# Editing a nanobody against a DUF6265 domain-containing protein

The target was a DUF6265 domain-containing protein from Flavobacterium aquatile.

Target sequence: MFILFSILQSCKNKSQIEEANWFIGDWENASDEGSFREIWTKKNDSVYSGLSIVVIEQDTVFYENVSLEQKNDSVFYNVSVKGQNKDQAVSFYLTSSDNDKLVFENPNHDYPSKITYSKVSKDSIVAEIFGLKDGKKITESFPMSRKQ

Starting nanobody, numbered sequentially rather than by an antibody scheme: QVQLVESGGGSVQAGGSLRLSCAASGRTSSLSAMAWFRQAPGKERENVAVIALRQDNTYYAESVKGRFTISRDNAKNTVYLQMNSLKPEDTAVYYCAAILNPRSYILRADKYNYWGQGTQVTVSS

Predicted starting complex, target first:
Amino acid sequence: MFILFSILQSCKNKSQIEEANWFIGDWENASDEGSFREIWTKKNDSVYSGLSIVVIEQDTVFYENVSLEQKNDSVFYNVSVKGQNKDQAVSFYLTSSDNDKLVFENPNHDYPSKITYSKVSKDSIVAEIFGLKDGKKITESFPMSRKQ
Amino acid sequence: QVQLVESGGGSVQAGGSLRLSCAASGRTSSLSAMAWFRQAPGKERENVAVIALRQDNTYYAESVKGRFTISRDNAKNTVYLQMNSLKPEDTAVYYCAAILNPRSYILRADKYNYWGQGTQVTVSS
Repeated sequence: MFILFSILQSCKNKSQIEEANWFIGDWENASDEGSFREIWTKKNDSVYSGLSIVVIEQDTVFYENVSLEQKNDSVFYNVSVKGQNKDQAVSFYLTSSDNDKLVFENPNHDYPSKITYSKVSKDSIVAEIFGLKDGKKITESFPMSRKQ
Repeated sequence: QVQLVESGGGSVQAGGSLRLSCAASGRTSSLSAMAWFRQAPGKERENVAVIALRQDNTYYAESVKGRFTISRDNAKNTVYLQMNSLKPEDTAVYYCAAILNPRSYILRADKYNYWGQGTQVTVSS
């Protein structure tokens, strides 16, 4: 006599953060003078961790810790520095997403006030930042390639 | 926005020292790094030193490493360049600059958002 036991699958609201799965990897924009790198790893089903660094002659001259954190139906892009707790981080919330582009905004932050990540190909992405500089709207683009 | 005012330039004999100051005012909380650049007559503006304002990481151009020290005073929004063992080749106009998002551009002068008017440093033999 078989007792049929239904396995209950845990439903998690992860669809929005999973649209950032293509962030995962080691990304670089390199030149003769140095490199910018972004290193994204999946920490768990609700948190992806990023590290943005500028390296010149093997020295790290600038860095920021970044995270994507899904809380219920919201995804947050959090920027902080080493040793800084979360209360001091600058947060941007996801306002638009599809398979190839995510848009994060913080209207209370003059520059940047918007950050976008665009997938150009499997191995090519563009980060862009938007905001006001002296009252004038500006955009800056940071193309990156996957480092193998 | 942000205004940057340099001071402390002047003339000194080779082997001497000078300390430059850069006072930042206005909406300084959005700045990510500050730097010193210099431009000698007939040359392109070049990076001298950088300080990451929240991380306190520093960078020095090879030509000044070991002789120059960049530092800051958070309470006064002031960045300093201590220049020791000065050489005639250090003669230039020194500029303070600030950048909002350094990414791969932290050494590129054309990407810095705010600039001081410069201060002359002259090193004689």

All structures and changes in binding described here were computed, and none was measured.

Step 1. S104Q and N113D in the binder's CDR3 produced tighter predicted binding than the starting design. Ser104 had only grazed target Val54, whereas the longer glutamine hydrogen-bonded to target Asn29 and lay against Phe36. Asn113 already rested on target Lys133, and aspartate, almost the same shape but charged, added a salt bridge. Either edit could have supplied the gain, and both entered the working design.

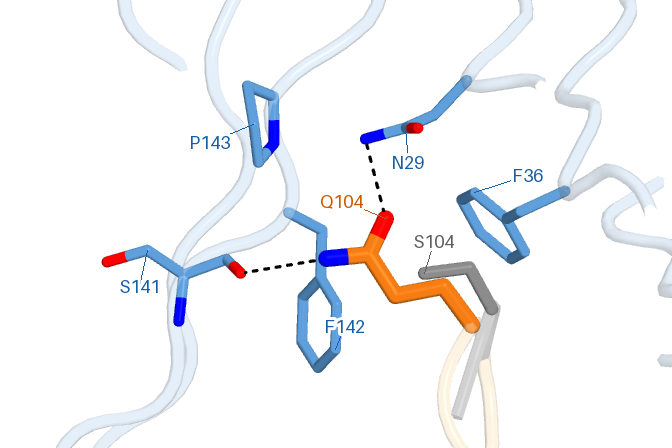
S104Q near target Asn29, Phe36 and Phe142, with the old side chain gray, the new one orange and target residues blue. The close-ups each come from a single predicted structure, whose polar contacts are dashed; the text follows the consensus of the predictions, so the two can differ.

Step 2. Following N101S and Q104S, the binder was predicted to hold the target less tightly than the working design. Ser101 gave up the asparagine's packing against target Ile129. Back at serine, position 104 hydrogen-bonded to target Glu140 but left Asn29 and Phe36. Binder Tyr105 took over the bond to target Asn29, apparently without making up the loss, and the pair was dropped.

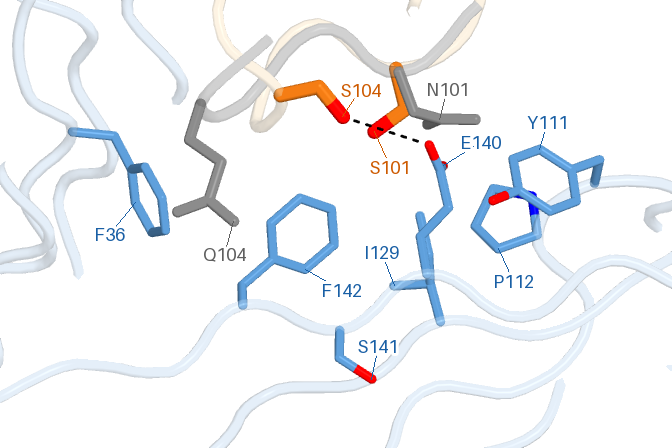
Q104S and N101S among target Phe36, Tyr111, Ile129 and Glu140.

Step 3. Y59R in CDR2 and I106G in CDR3 made for a far worse predicted binder and were discarded. Tyr59 had covered target Ile56 and Val61, and Ile106 had lain against target Val61 and Phe62. The variant could not be placed reliably, so there were no new contacts to read. Plausibly, adding a charge and removing a side chain left this hydrophobic strand surface poorly covered.

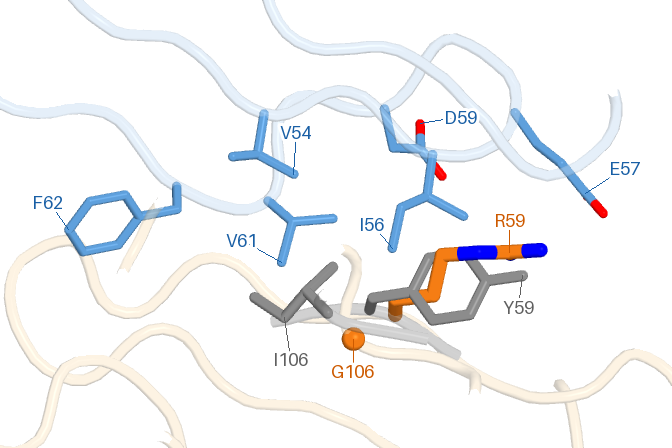
Y59R and I106G beside target Ile56, Val61 and Phe62.

Step 4. Per the model, R54G, N101S and I106T lowered affinity sharply, so the working design stood. In CDR2, Gly54 lost the arginine's contact with target Val81. Thr106 hydrogen-bonded to target Glu33 instead of covering Val61 and Phe62, and Ser101 bonded to target Glu140. The whole nanobody shifted, taking its Ser32 and Pro102 off target Phe62 and its Gln104 off target Phe36. Lost hydrophobic packing was a likely cause, though no single edit could be blamed.

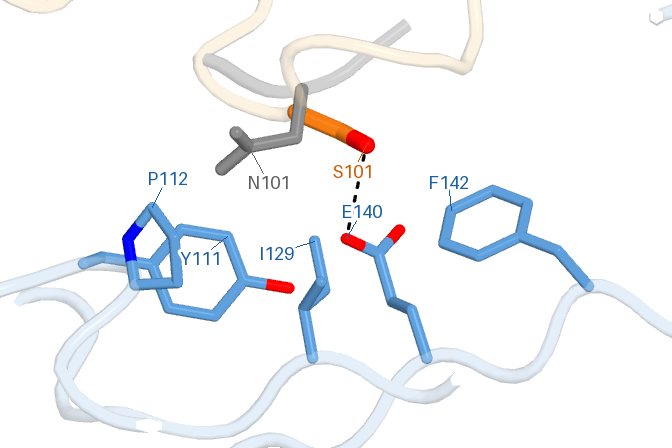
N101S with target Tyr111, Ile129 and Glu140.

Step 5. With N101S and D110E in CDR3, the computed affinity rose, and both edits were kept. Position 101 traded packing against target Ile129 for a hydrogen bond to Glu140, a natural partner for a hydroxyl. Binder residue 110 made no lasting contact as either acid. Among other adjustments, binder Ala33 and Ala52 settled onto target Phe62 and Val61. Since N101S also featured here, the losses in steps 2 and 4 more likely came from its companion edits.

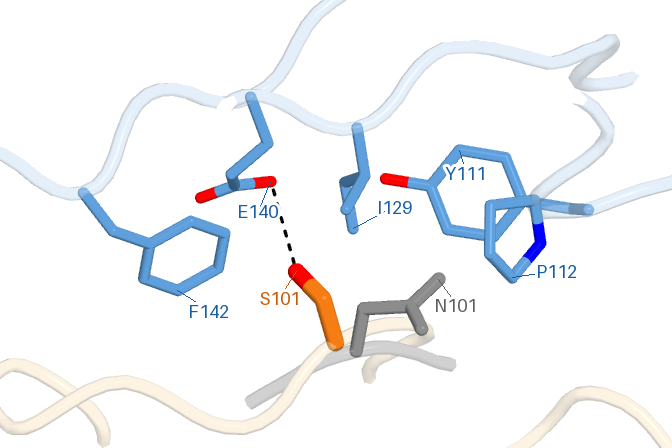
N101S with target Pro112, Ile129, Glu140 and Phe142.

Step 6. When R54F and Q55N were made in CDR2, predicted binding was severely compromised, and neither was retained. Arg54 had formed a salt bridge with target Glu64 and leaned on Val81. Gln55 had touched target Phe62, Tyr63 and Val81 while hydrogen-bonding to the Tyr63 backbone. No dependable model of the new complex emerged, but phenylalanine cannot form a salt bridge, and asparagine may have been too short to reach that backbone.

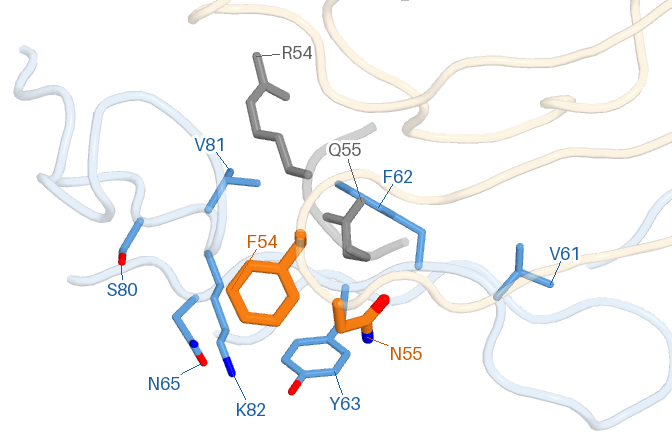
R54F and Q55N near target Phe62, Tyr63 and Val81.

Step 7. Y105W, I106V and D113N, compared with the working design, produced much looser modelled binding and were set aside. Position 105 only skimmed the target with either ring, and Val106 kept the contacts with target Ile56 and Phe62. The clearest difference lay at Asn113, which lost the salt bridge to target Lys133, while neighbouring binder Tyr114 let go of target Asp134. Together with step 1, this suggested that the negative charge at 113 mattered.

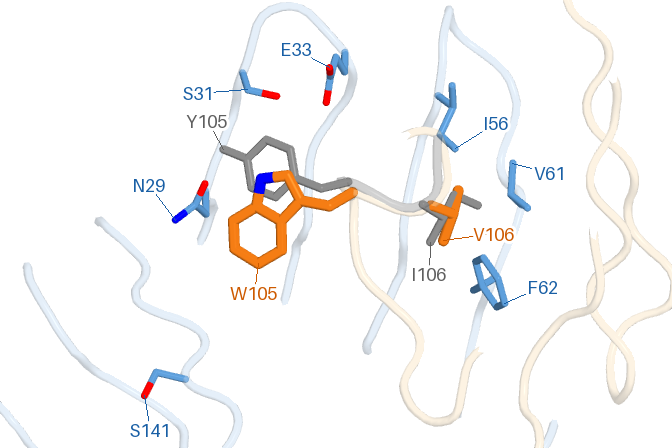
I106V and Y105W near target Ser31, Glu33, Ile56 and Phe62.

Step 8. After S101V and P102Y, the binder was expected to bind less tightly, and the working design stayed as it was. Val101 packed against target Tyr111 and Ile129 but had no hydroxyl to offer Glu140. Tyr102 kept the proline's contact with target Phe62 and added Val54. Meanwhile binder Ala33, Ala52 and Gln55 each lost a contact, so the extra bulk in CDR3 may have unsettled the other loops.

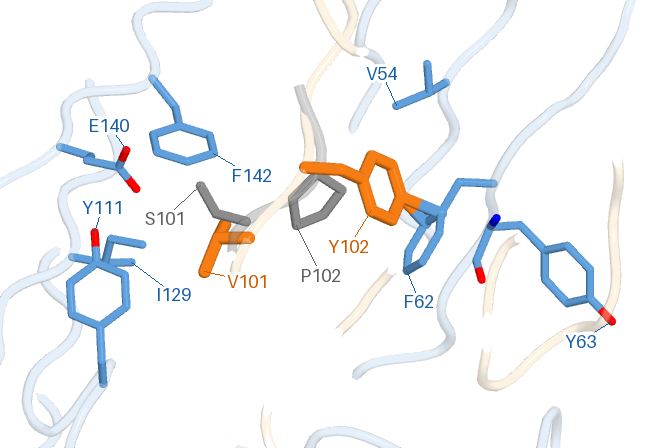
S101V and P102Y among target Val54, Phe62, Tyr111 and Glu140.

Step 9. R27K, P102S and R103S made for a better binder in the prediction, and all three were carried forward. Lys27 in CDR1 preserved the salt bridge to target Asp110, and Ser102 still met target Phe62. Ser103 gave up the arginine's salt bridge to target Glu140 and its packing against Phe142, while binder Tyr105 gained a contact with target Glu33. The contacts did not readily explain the improvement, though smaller residues may have let the loop sit more comfortably.

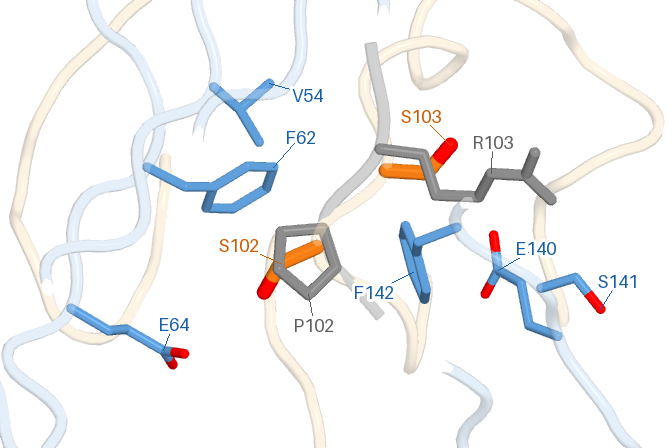
R103S and P102S with target Phe62, Glu140 and Phe142.

Step 10. According to the model, Y59H and S102A boosted affinity, and both joined the working design. His59 stayed on target Ile56 and Glu57, added Val61, and hydrogen-bonded to target Asp59 where tyrosine had bonded to Glu57. A compact polar ring seemed well suited to this mix of hydrophobic and acidic residues. Ala102 remained against target Phe62, now offering it a plain methyl group, and binder Ser101 gained a hydrogen bond to target Tyr111. The two edits' contributions could not be separated.

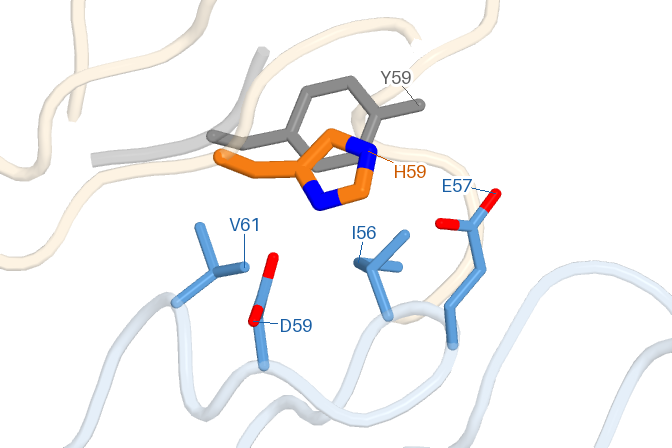
Y59H beside target Ile56, Glu57, Asp59 and Val61.

Step 11. With Y105W and I106P, predicted affinity fell, and the pair was rejected. Tyr105 had rested on target Ser31, whereas tryptophan also spread over Asn29, Glu33, Gly34 and Ser35. Pro106 kept target Ile56 and added Phe62. These local gains came with a reshuffle in which binder His59 left target Val61 and binder Leu100 left target Tyr111. Perhaps the larger ring or the stiffer backbone cost more than the added contact returned.

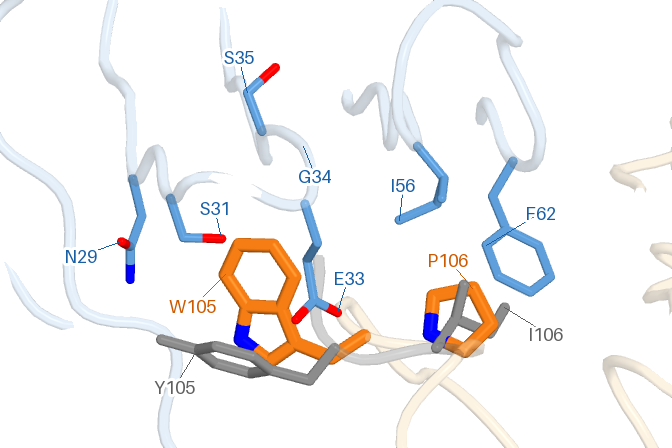
Y105W and I106P near target Ser31, Glu33, Ile56 and Phe62.

Step 12. Once Y105M and R108L were made, modelled binding was compromised, so neither was adopted. Met105 lay against target Glu33 rather than Ser31. Leu108, also in CDR3, still touched target Glu33 but could not reproduce the arginine's salt bridge. That left two nonpolar side chains beside a carboxylate, probably a poor match, and binder His59 again lost target Val61.

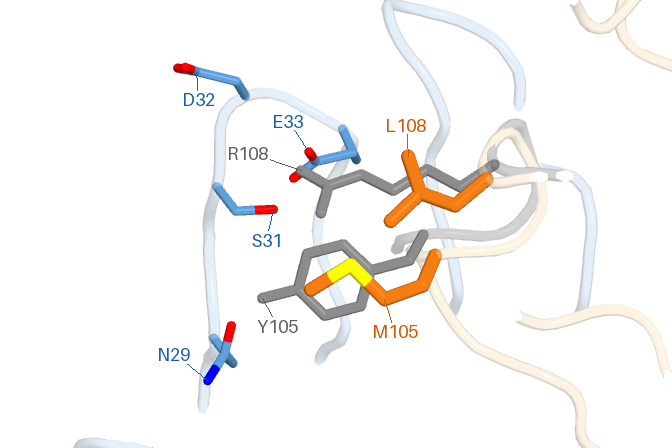
Y105M and R108L with target Ser31, Asp32 and Glu33.

Step 13. L100S and R108Y gave looser computed binding than the working design and were left out. Leu100 in CDR3 had packed against target Tyr111 and Lys133, which serine could hardly reach. Tyr108 stayed on target Glu33, with a hydrogen bond replacing the salt bridge. The missing leucine bulk was a plausible cause, although the edits were not tested apart.

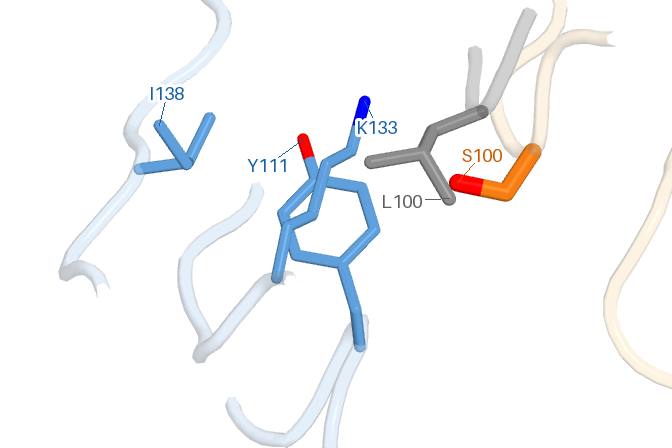
L100S near target Tyr111, Lys133 and Ile138.

Step 14. Following V50I and R108N, the binder was predicted to bind about as tightly as the working design, which was left unchanged. Position 50 in CDR2 only brushed target Val61 with either side chain. Asn108 lost the salt bridge and most of the contact with target Glu33. Unless Ile50 compensated in some unseen way, that bridge was dispensable, so its loss alone was unlikely to explain steps 12 and 13.

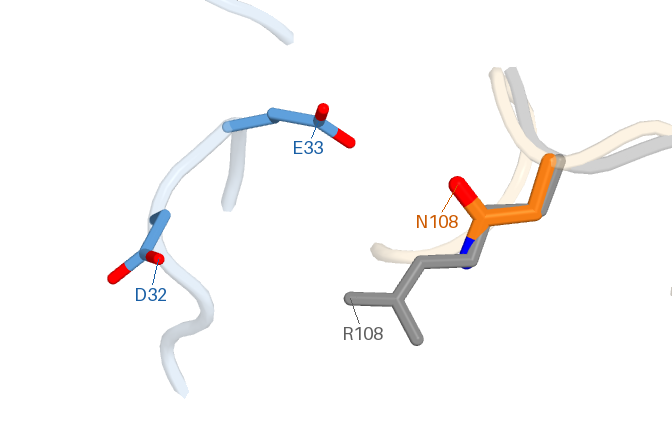
R108N beside target Asp32 and Glu33.

Step 15. Q55M, S103M and R108K made for a worse binder in the model, and none was kept. Met55 touched target Tyr63 and Lys82 but lost Phe62 and the hydrogen bond to the Tyr63 backbone. Met103 reached target Phe142, which serine had only grazed, and Lys108 preserved the salt bridge to target Glu33. Binder Asn57 also came away from target Thr60 and Val61, suggesting that CDR2 had loosened along this strand.

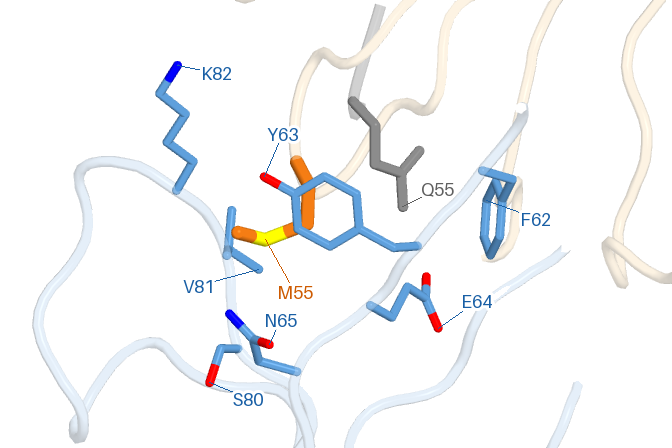
Q55M with target Phe62, Tyr63 and Lys82.

Step 16. By the model's estimate, S32A and L107F lowered affinity, and both were dropped. In CDR1, Ala32 kept little of the serine's contact with target Phe62. Phe107 in CDR3 sat on target Ile56 as leucine had, so the larger ring found no new partner. Binder His59 lost its hydrogen bond to target Asp59, but other contacts were gained, and the cause remained unclear.

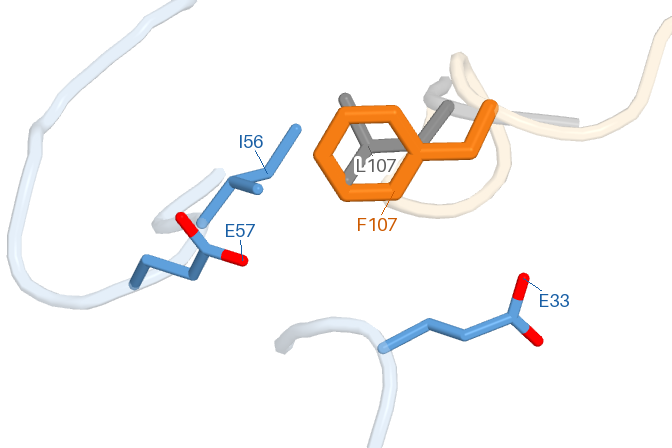
L107F near target Glu33, Ile56 and Glu57.

Step 17. With Q104L, R108N and Y114N, all in CDR3, the expected affinity fell steeply, and the working design stood. Leu104 still covered target Gly34, Ser35 and Phe36 but could not hydrogen-bond to Asn29, and Asn108 left target Glu33. Asn114 lost the tyrosine's packing against target Lys133 and Asp134 and its bond to the latter, which binder Gln1 also released. Because R108N had been tolerated in step 14, the other two edits were the likelier causes.

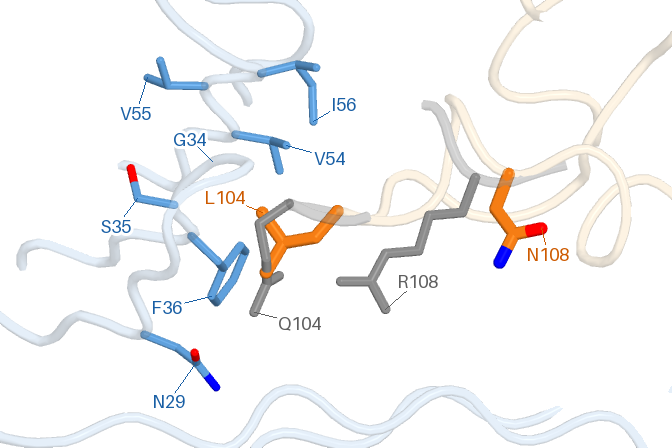
Q104L and R108N with target Asn29, Gly34, Ser35 and Phe36.

Step 18. When Q55M and S103L were introduced, predicted binding was badly compromised, and they were discarded. Met55 again lost target Phe62 and the bond to the Tyr63 backbone. Ser103 had lightly touched target Val54, Ile56 and Phe142, whereas leucine lay against Tyr63 and Glu64 in a shifted complex. Binder Asn57 and Gln1 lost their hydrogen bonds to target Thr60 and Asp134. As in step 15, removing the amide at 55 while enlarging 103 seemed to unseat CDR2.

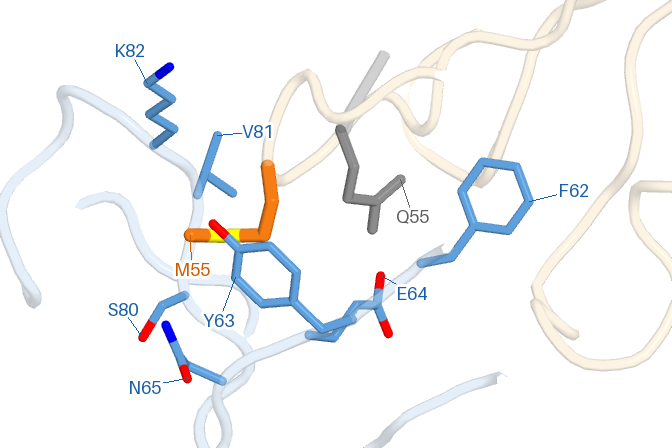
Q55M among target Phe62, Tyr63, Glu64 and Lys82.

The best design was the one reached in step 10, which was predicted to bind far better than the start and had a confidently modelled interface. It carried R27K, Y59H, N101S, P102A, R103S, S104Q, D110E and N113D.

Final sequence: QVQLVESGGGSVQAGGSLRLSCAASGKTSSLSAMAWFRQAPGKERENVAVIALRQDNTHYAESVKGRFTISRDNAKNTVYLQMNSLKPEDTAVYYCAAILSASQYILRAEKYDYWGQGTQVTVSS

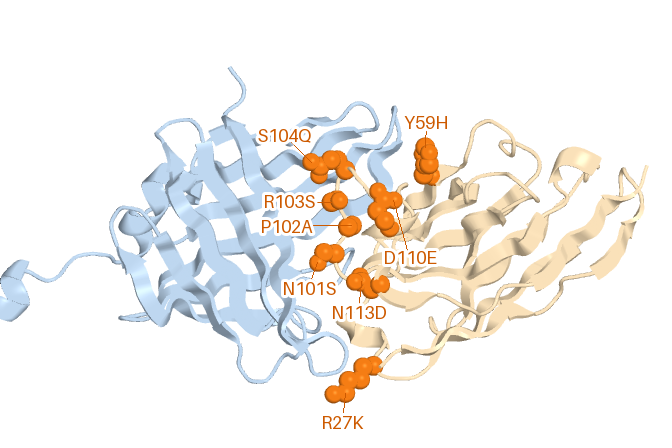
The final complex, with the target pale blue, the binder pale orange and the side chains that differ from the start as orange spheres.

The predictions favored a binder that covered the target's hydrophobic strand surface at Ile56, Val61 and Phe62, using His59, a small residue at 102, and aliphatic Ile106 and Leu107. Alongside these, the amides of binder Gln55 and Asn57 hydrogen-bonded to the target backbone at Tyr63 and Thr60, and binder Gln104 joined target Asn29 to Phe36. Around target Tyr111, Lys133 and Asp134, the preferred binder had a leucine at 100, a small hydroxyl at 101, an acid at 113 and a tyrosine at 114. A basic residue at binder 27 paired with target Asp110, while the salt bridges from binder 103 and 108 appeared expendable.

Because edits always came in groups, these preferences were inferences. The predictions went against designs that replaced Gln55, Gln104 or Ile106, shrank Leu100 or Tyr114, neutralized Asp113, or put bulky hydrophobic side chains at binder 102 or 103. Larger rings at binder 105 or 107 brought no predicted benefit in the combinations tried. Overall, the modelling favored modest side chains with well-placed polar partners over added bulk.